# Side-chain replacements in a nanobody against a Clostridium GNAT family N-acetyltransferase

The site on this Clostridium GNAT family N-acetyltransferase posed a mixed chemical problem. Its strands placed hydrophobic side chains beside acidic ones and a lysine, while a neighboring loop was rich in phenylalanine. A binder had to cover the greasy surface without leaving buried charges or backbone groups unpaired.

Target sequence: MLLVNYFKSFFDNNYFCGYVGVLDNKIVAISVGMKKPWINGIEYYIDEFCVDYDMQGKGIGSSFIKGIEEDISKQGMNGMILNTEKDFPSYNFYIKNGFKGIDNLVVLGK

Starting nanobody: QVQLVETGGGLVQPGGSLRLSCTASGFSFSTEVVTWYRQAPGKQRELVAVIFVRRNRTNYTDSVRGRFTISRDNTKNMVYLQMNSLKPEDTAVYYCNVIRRSSWGQGTQVTVSS

A model of the two together, with the target as the first chain:
């Protein structure tokens, strides 16, 4: 059974936190992100997301997302957001797991 | 094929230092989350340190925080574990691993003894 555990980073950065998915005493999934305030509350912004190749066809990624959703709700967060490219293979994974595009926003850098 | 090789273990006195190296063949560390685990005799394998892809973020288990440093050299396709202020309870076989792959190397033995 996949165990989903929350972690906070020490010494690396006080803003980062995340989740690890553990199966058979090995990390098989990881999400690194941060709590981000937004107009309607606090959301979990996913900066990095990684799943074991041997586990990708076994629903581990979807179970991991579900575990994260349950924990962010318990912590009082009310959203999950990320940036990805539409031509990346992971895009379809996110859409299948309930993520939706935010079409009226753009990312601007300097 | 894909292989992970750990080196740099040995016998050291308490308070000493060792630097472990992890090399990979068949893939690049530059885009992988890399972990170090250790396993003492009769115990389960436990996570020691992790280095992430973005911004070289790291994290450590509490018992080694402040003493061990994981780092990455992408030009050599290597990951390191610098172990300082070693204690007898650090005695174990140390393994590197990547999250996206399930295979394990043979590990490298670290023995901290008077």
């Amino acid at each position: 059974m996949l165990l989903v555990n929350y972690f906070k980073s020490f010494f690396d950065n006080n803003y980062f936190c995340g989740y690890v998915g553990v199966l058979d005493n090995k990390i098989v999934a990881i999400s690194v992100g941060m709590k981000k305030p937004w107009i309607n509350g606090i959301e979990y912004y996913i900066d990095e997301f990684c799943v074991d190749y041997d586990m990708q066809g076994k629903g581990i990624g979807s179970s991991f997302i579900k575990g994260i959703e349950e924990d962010i709700s318990k912590q009082g967060m009310n959203g999950m957001i990320l940036n990805t490219e539409k031509d990346f293979p992971s895009y379809n994974f996110y859409i299948k797991n309930g993520f939706k595009g935010i079409d009226n926003l753009v990312v601007l850098g300097k | 094929q894909v292989q992970l090789v750990e080196t740099g273990g040995g016998l050291v006195q308490p308070g000493g230092s060792l630097r472990l190296s992890c090399t990979a063949s068949g893939f690049s560390f530059s885009t992988e989350v890399v972990t170090w685990y250790r396993q003492a005799p009769g115990k389960q394998r436990e996570l020691v340190a992790v280095i992430f892809v973005r911004r070289n973020r790291t994290n450590y288990t509490d018992s080694v925080r402040g003493r061990f440093t994981i780092s990455r050299d992408n030009t050599k396709n290597m990951v390191y574990l610098q172990m300082n202020s070693l204690k007898p309870e650090d005695t174990a076989v140390y393994y590197c691993n990547v999250i996206r792959r399930s295979s394990w190397g043979q590990g490298t033995q670290v023995t901290v003894s008077s």

All structures and outcomes were computed rather than measured, with binding inferred from modelled complexes. Numbering ran sequentially along each chain. Each mutant was built on the template, the best design up to that point, and because replacements came in groups, explanations of individual effects are inferences.

## Phe52Gln+Arg54Ser+Asn97Thr

The predicted outcome of Phe52Gln+Arg54Ser+Asn97Thr for engagement of the target was a large loss. In the template, Phe52 lay against target Ile30 and Val32, Arg54 formed a salt bridge with target Asp47, and Asn97 hydrogen-bonded to target Lys26. The mutant could not be placed reliably, perhaps because hydrophobic cover and a charge pair disappeared together.

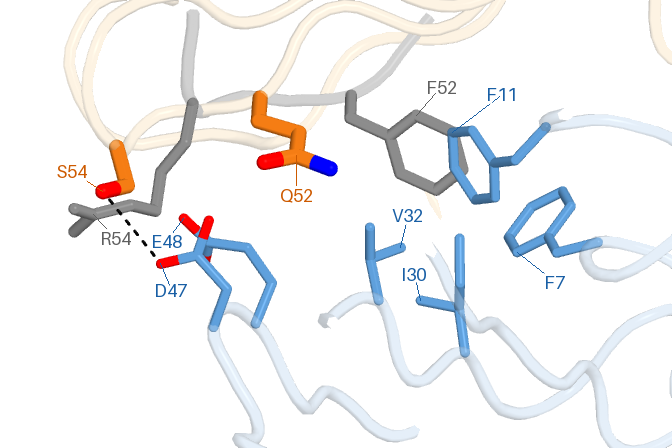
Phe52Gln+Arg54Ser near target Ile30, Val32 and Asp47, with old side chains gray, new ones orange and target residues blue. In every panel, a dashed line is a polar contact in that particular model; the discussion ignores those that don't recur across predictions.

## Asn59His+Ile99Gln+Arg101Tyr

With Asn59His+Ile99Gln+Arg101Tyr introduced, binding was predicted to weaken sharply. Binder Ile99, in CDR3, had nestled among target Ile27, Val28, Ile30 and Cys50. A polar amide probably suited that patch poorly, though no dependable complex emerged to show it.

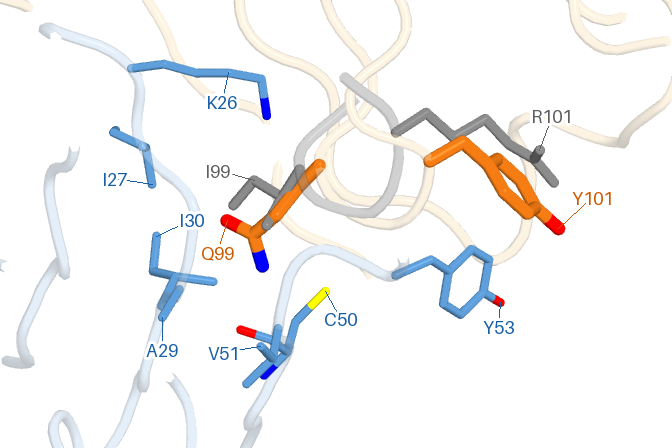
Ile99Gln+Arg101Tyr laid onto the earlier pose, near target Lys26, Ile27 and Cys50.

## Arg54Lys+Arg57Met+Ile99Val

What Arg54Lys+Arg57Met+Ile99Val did to predicted binding was strengthen it. Lys54 preserved the salt bridge to target Asp47. Met57 gave up arginine's bridges to target Asp47 and Glu48 but added Phe10 to its contacts with Phe16 and Val32, suggesting that a flexible, nonpolar chain suited this aromatic corner. Val99, one carbon smaller than isoleucine, kept the old partners and added target Ala29. This mutant became the template.

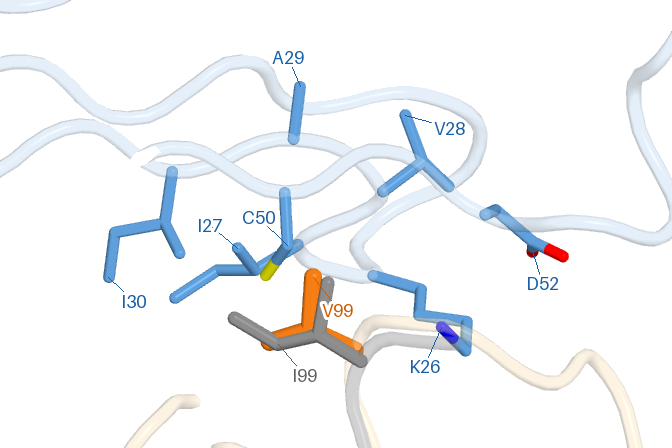
Ile99Val among target Ile27, Val28, Ala29, Ile30 and Cys50.

## Val53Thr+Arg55Thr+Asn97Asp+Val99Glu

The Val53Thr+Arg55Thr+Asn97Asp+Val99Glu mutant looked, in the model, like a far worse binder than the template. Its placement was uncertain. Arg55 had paired with target Asp47, a charge pairing threonine cannot make, and burying glutamate in the hydrophobic seat of Val99 would probably have been costly.

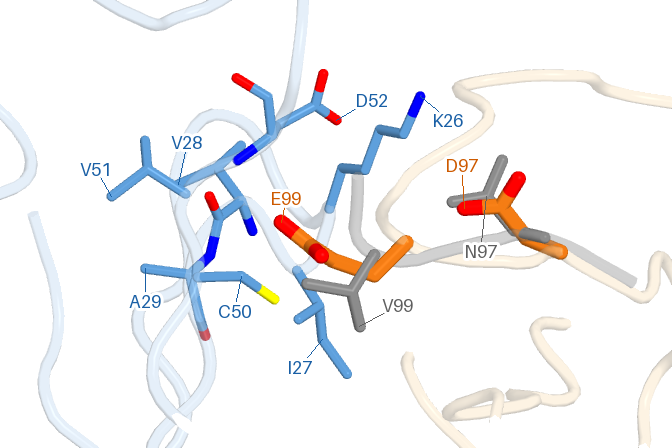
Val99Glu+Asn97Asp near target Lys26, Ile27 and Cys50.

## Val33Asp+Phe52Asn+Val53His+Thr58Tyr

Applied to the template, Val33Asp+Phe52Asn+Val53His+Thr58Tyr strongly disfavored predicted binding. Val33 had covered target Ile30 and Cys50, and Phe52 had met target Phe7, Phe10, Ile30 and Val32. Making both polar plausibly undermined the hydrophobic center, although the resulting geometry was too uncertain to interpret.

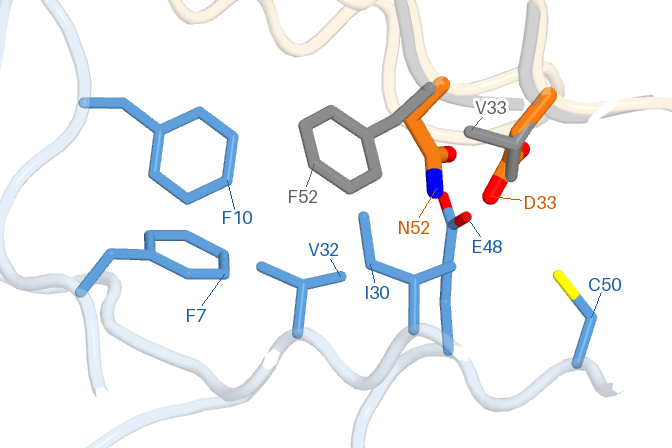
Phe52Asn+Val33Asp laid onto the earlier pose, near target Phe10, Ile30 and Cys50.

## Val53His+Val99Ser+Arg100Phe

The computed outcome of Val53His+Val99Ser+Arg100Phe was a loss. The binder shifted: Ser99 retained only target Ile27, while Phe100 took over the hydrophobic patch. Framework Tyr37 and Leu47 lost their hold on target Ile27, so filling the patch from a neighboring position apparently came at a price.

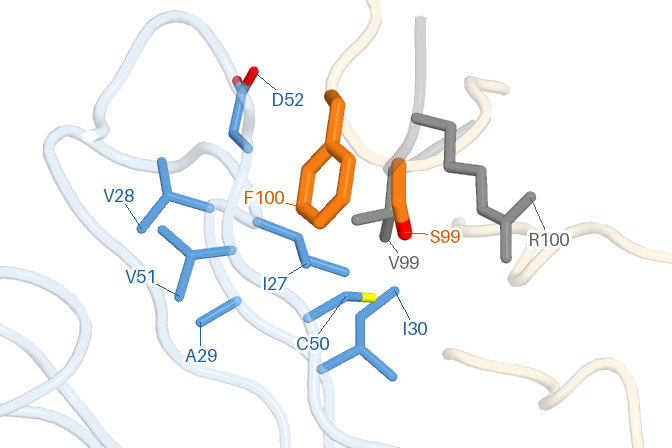
Arg100Phe+Val99Ser near target Ile27, Ile30 and Cys50, with the old binder laid onto the new pose.

## Phe52Ile+Met57Arg+Arg100Gly+Arg101Lys

When Phe52Ile+Met57Arg+Arg100Gly+Arg101Lys was introduced, modelled binding weakened greatly. Ile52 lacked the ring's contacts with target Phe7, Phe10 and Ile30, and Gly100 lost the hydrogen bonds to target Tyr53. Arg57 paired with target Asp47 while binder Lys54 let go of it, hinting at competition for one carboxylate.

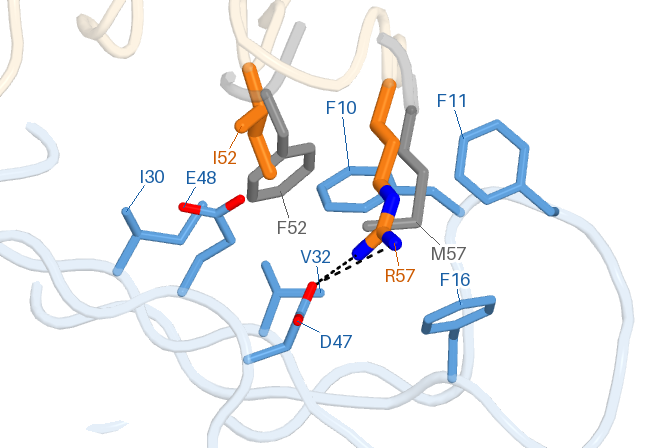
Phe52Ile+Met57Arg near target Phe10, Val32 and Asp47.

## Ser28Thr+Phe52Met+Thr58Arg+Ser102Pro

The effect of Ser28Thr+Phe52Met+Thr58Arg+Ser102Pro was to strengthen predicted binding. Where Thr58 had only grazed the aromatic loop, Arg58 made a backbone-to-backbone hydrogen bond with target Phe11 and a salt bridge with Asp12. Met52 kept target Phe10, Ile30 and Val32 covered, and binder Tyr60 settled against target Phe11. The added loop contacts seemingly outweighed the loss of Ser102's hydrogen bonds to target Asp52 and Asp54. Thr28 made no lasting contact. All four replacements were carried forward.

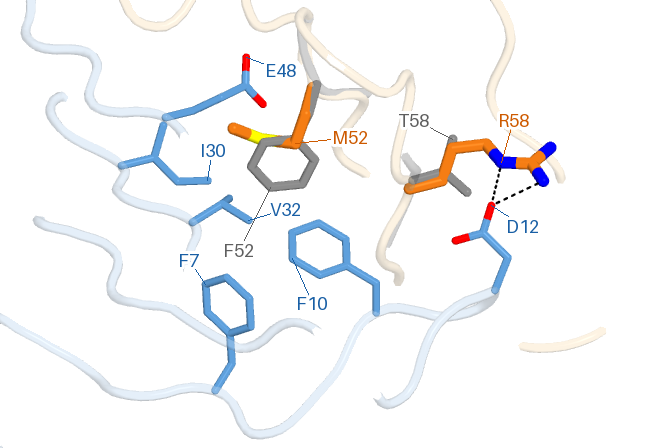
Phe52Met+Thr58Arg near target Phe10, Asp12 and Ile30.

## Asn97Asp+Val99Phe+Arg100His+Pro102Phe

Once Asn97Asp+Val99Phe+Arg100His+Pro102Phe was introduced, the nanobody became a much weaker predicted binder. Asp97 gained a salt bridge to target Lys26, and Phe99 reached further across the surface. However, binder Val33, Met52 and Val53 lost contacts with target Cys50, Ile30 and Glu48, respectively. The bulky ring may have propped the interface open.

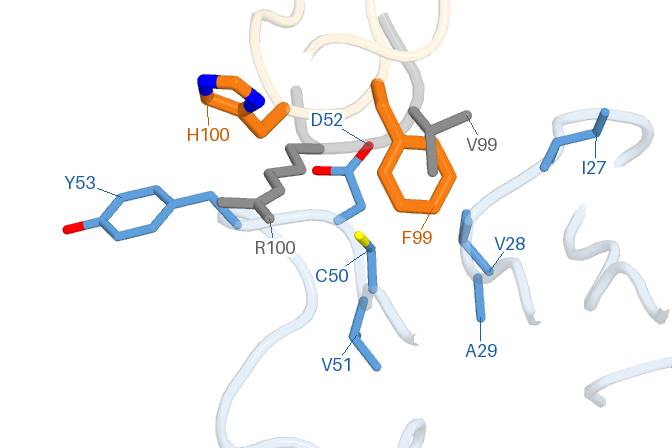
Val99Phe+Arg100His near target Ile27, Cys50 and Tyr53.

## Val53Arg+Met57Leu+Arg100Lys

The Val53Arg+Met57Leu+Arg100Lys mutant was modelled as a worse binder than the template. Branched Leu57 missed target Phe10 and Asn13, Lys100 lost target Tyr53, and binder Lys54 lost its salt bridge. Conserving hydrophobicity or charge did not conserve the contacts.

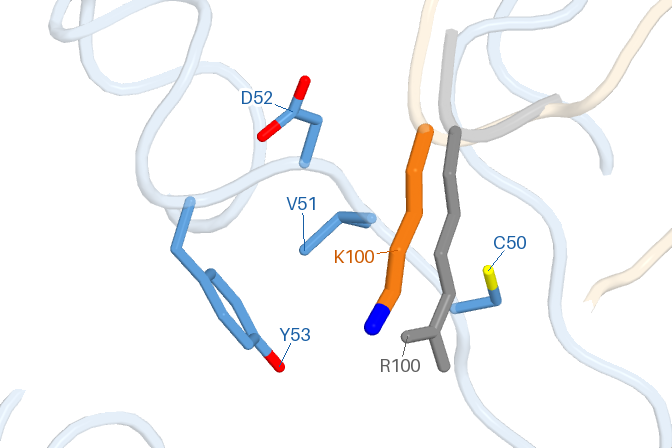
Arg100Lys beside target Cys50 and Tyr53.

## Arg55Ser+Asn59Thr+Arg101Tyr+Pro102Ile

On the same template, Arg55Ser+Asn59Thr+Arg101Tyr+Pro102Ile disfavored computed binding. Ser55 hydrogen-bonded to target Glu48 but surrendered arginine's contacts with Phe16 and Asp47. Thr59 lost the bond to the backbone of target Ser9, and binder Arg58 lost its bridge to target Asp12. The new hydrogen bonds apparently did not repay those losses.

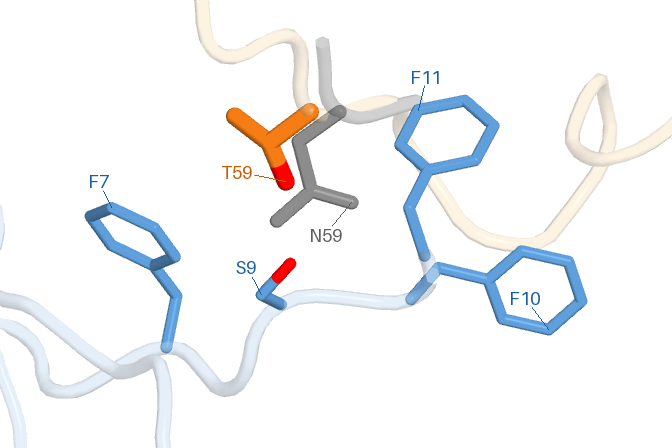
Asn59Thr near target Phe7, Ser9 and Phe10.

## Thr31Ser+Val53Ala+Asn56Gly

The predicted outcome of Thr31Ser+Val53Ala+Asn56Gly was an improvement. The replaced residues' own contacts did not explain it: Ala53 kept its backbone hydrogen bond to target Glu48, while Ser31 and Gly56 had no stable partners. Nearby, however, binder Lys54 and Asn59 gained hydrogen bonds to the backbones of target Asp47 and Phe11, respectively. Smaller residues may have let CDR2 settle more closely. This mutant became the template.

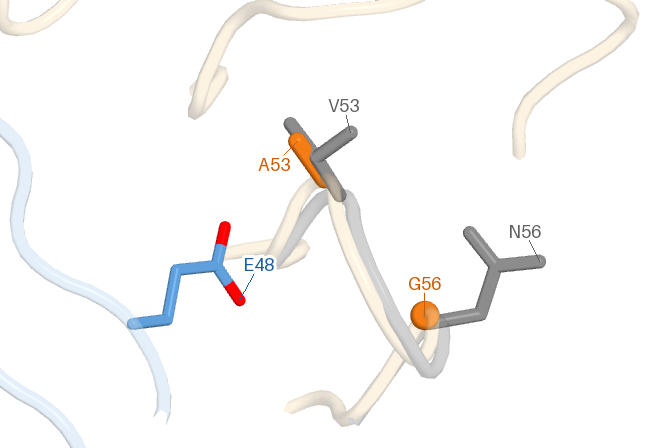
Val53Ala+Asn56Gly with target Glu48.

## Lys54Arg+Met57Arg+Val99Ile

With Lys54Arg+Met57Arg+Val99Ile restoring three starting residues, binding was predicted to weaken markedly. Arg57 again paired with target Asp47, while binder position 54 lost that bridge. Ile99 lost target Ala29, and binder Arg58 lost its backbone bond to target Phe11. The reversal supported the value of the earlier trio without singling out one member.

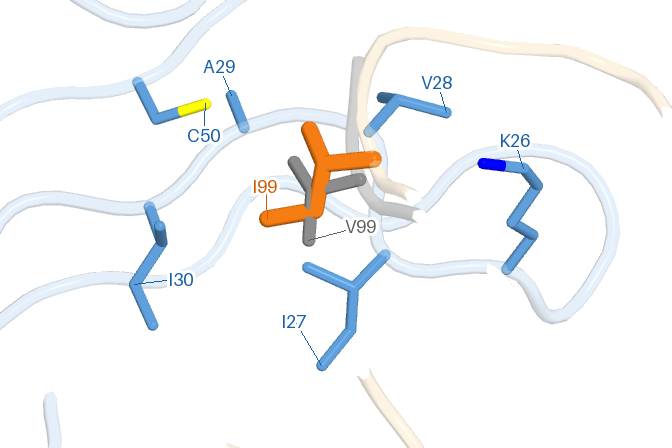
Val99Ile among target Ile27, Ala29 and Cys50.

## Met52Leu+Ala53Pro+Val99Ile

What Met52Leu+Ala53Pro+Val99Ile did to modelled binding was weaken it severely. Pro53 lost the backbone bond to target Glu48, plausibly because proline lacks an amide hydrogen and constrains the loop. Leu52 exchanged target Phe10 for Phe11, and Ile99 touched more residues but lost its backbone bond to target Lys26.

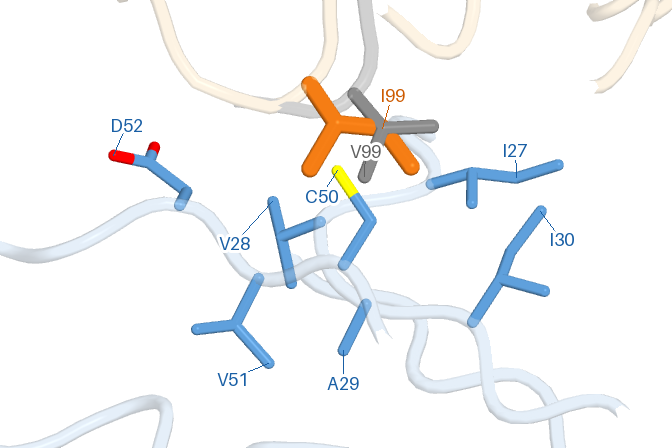
Val99Ile near target Ile27, Cys50, Val51 and Asp52.

## Met57Ile+Asn59Asp+Arg101Gly

Once it carried Met57Ile+Asn59Asp+Arg101Gly, the nanobody was expected to bind far more weakly. Ile57 retained only target Phe16, Asp59 lost the bonds to target Ser9 and Phe11, and Gly101 merely brushed target Lys26. Unlike asparagine, aspartate has no side-chain donor for backbone carbonyls, which may have helped release the aromatic loop.

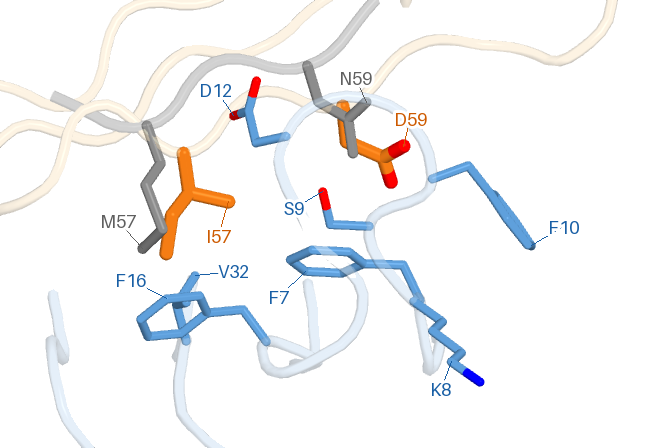
Met57Ile+Asn59Asp near target Ser9, Phe10 and Phe16.

## Arg58Phe+Arg100Tyr+Arg101Lys

In the prediction, Arg58Phe+Arg100Tyr+Arg101Lys looked like a far worse binder than the template. Tyr100 and Lys101 preserved the contacts with target Cys50 and Lys26, whereas Phe58 lost the bonds to target Phe11 and Asp12. That made binder position 58 the likeliest cause, although Lys54 also lost its salt bridge.

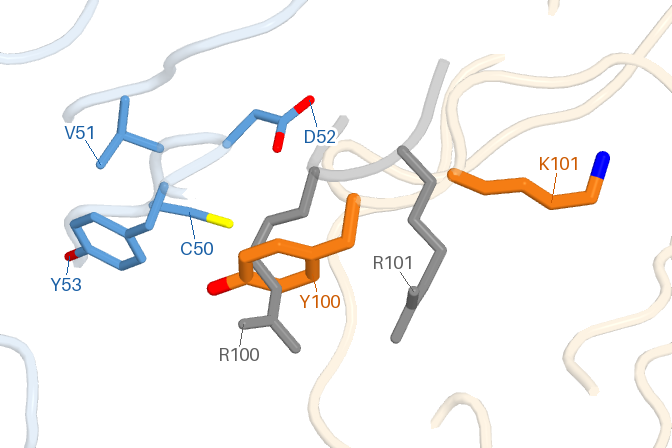
Arg100Tyr+Arg101Lys near target Cys50, Asp52 and Tyr53.

## What the predictions favored

The best design combined Arg54Lys+Arg57Met+Ile99Val, Ser28Thr+Phe52Met+Thr58Arg+Ser102Pro and Thr31Ser+Val53Ala+Asn56Gly. It was predicted to bind far better than the starting nanobody, with a confidently modelled interface.

Final sequence: QVQLVETGGGLVQPGGSLRLSCTASGFTFSSEVVTWYRQAPGKQRELVAVIMAKRGMRNYTDSVRGRFTISRDNTKNMVYLQMNSLKPEDTAVYYCNVVRRPSWGQGTQVTVSS

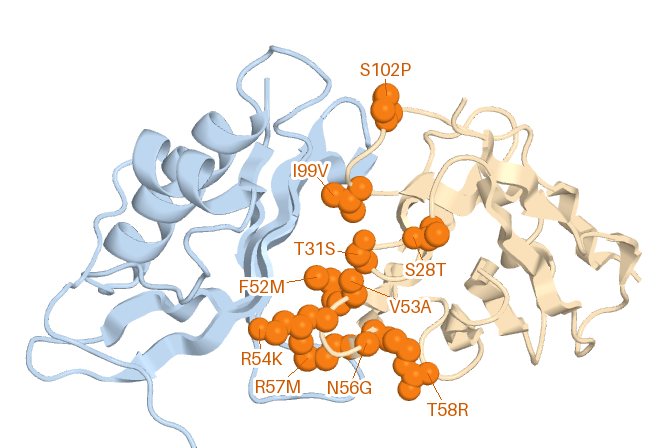
The final complex, with the target pale blue, the binder pale orange and side chains that differ from the start as orange spheres.

The predictions favored a compact hydrophobic center, with binder Val33 and Val99 over target Ile30 and Cys50, and flexible methionines at binder positions 52 and 57 reaching target Phe10. Around it, they favored specific polar partners: Lys54 and Arg55 for target Asp47, Arg58 for target Asp12, and the Asn59 amide for the aromatic loop's backbone. On the other flank, binder Tyr37, Asn97 and the CDR3 backbone held target Lys26 and Ile27. Small residues at binder positions 53 and 56 accompanied additional CDR2 hydrogen bonds.

The disfavored combinations included polar or bulkier residues at binder position 99, polar or branched aliphatic ones at 52, arginine or branched chains at 57, proline at 53 and phenylalanine at 58, though none was tested alone. A new salt bridge or a broader contact was generally a poor trade when it disturbed neighboring packing and backbone hydrogen bonds.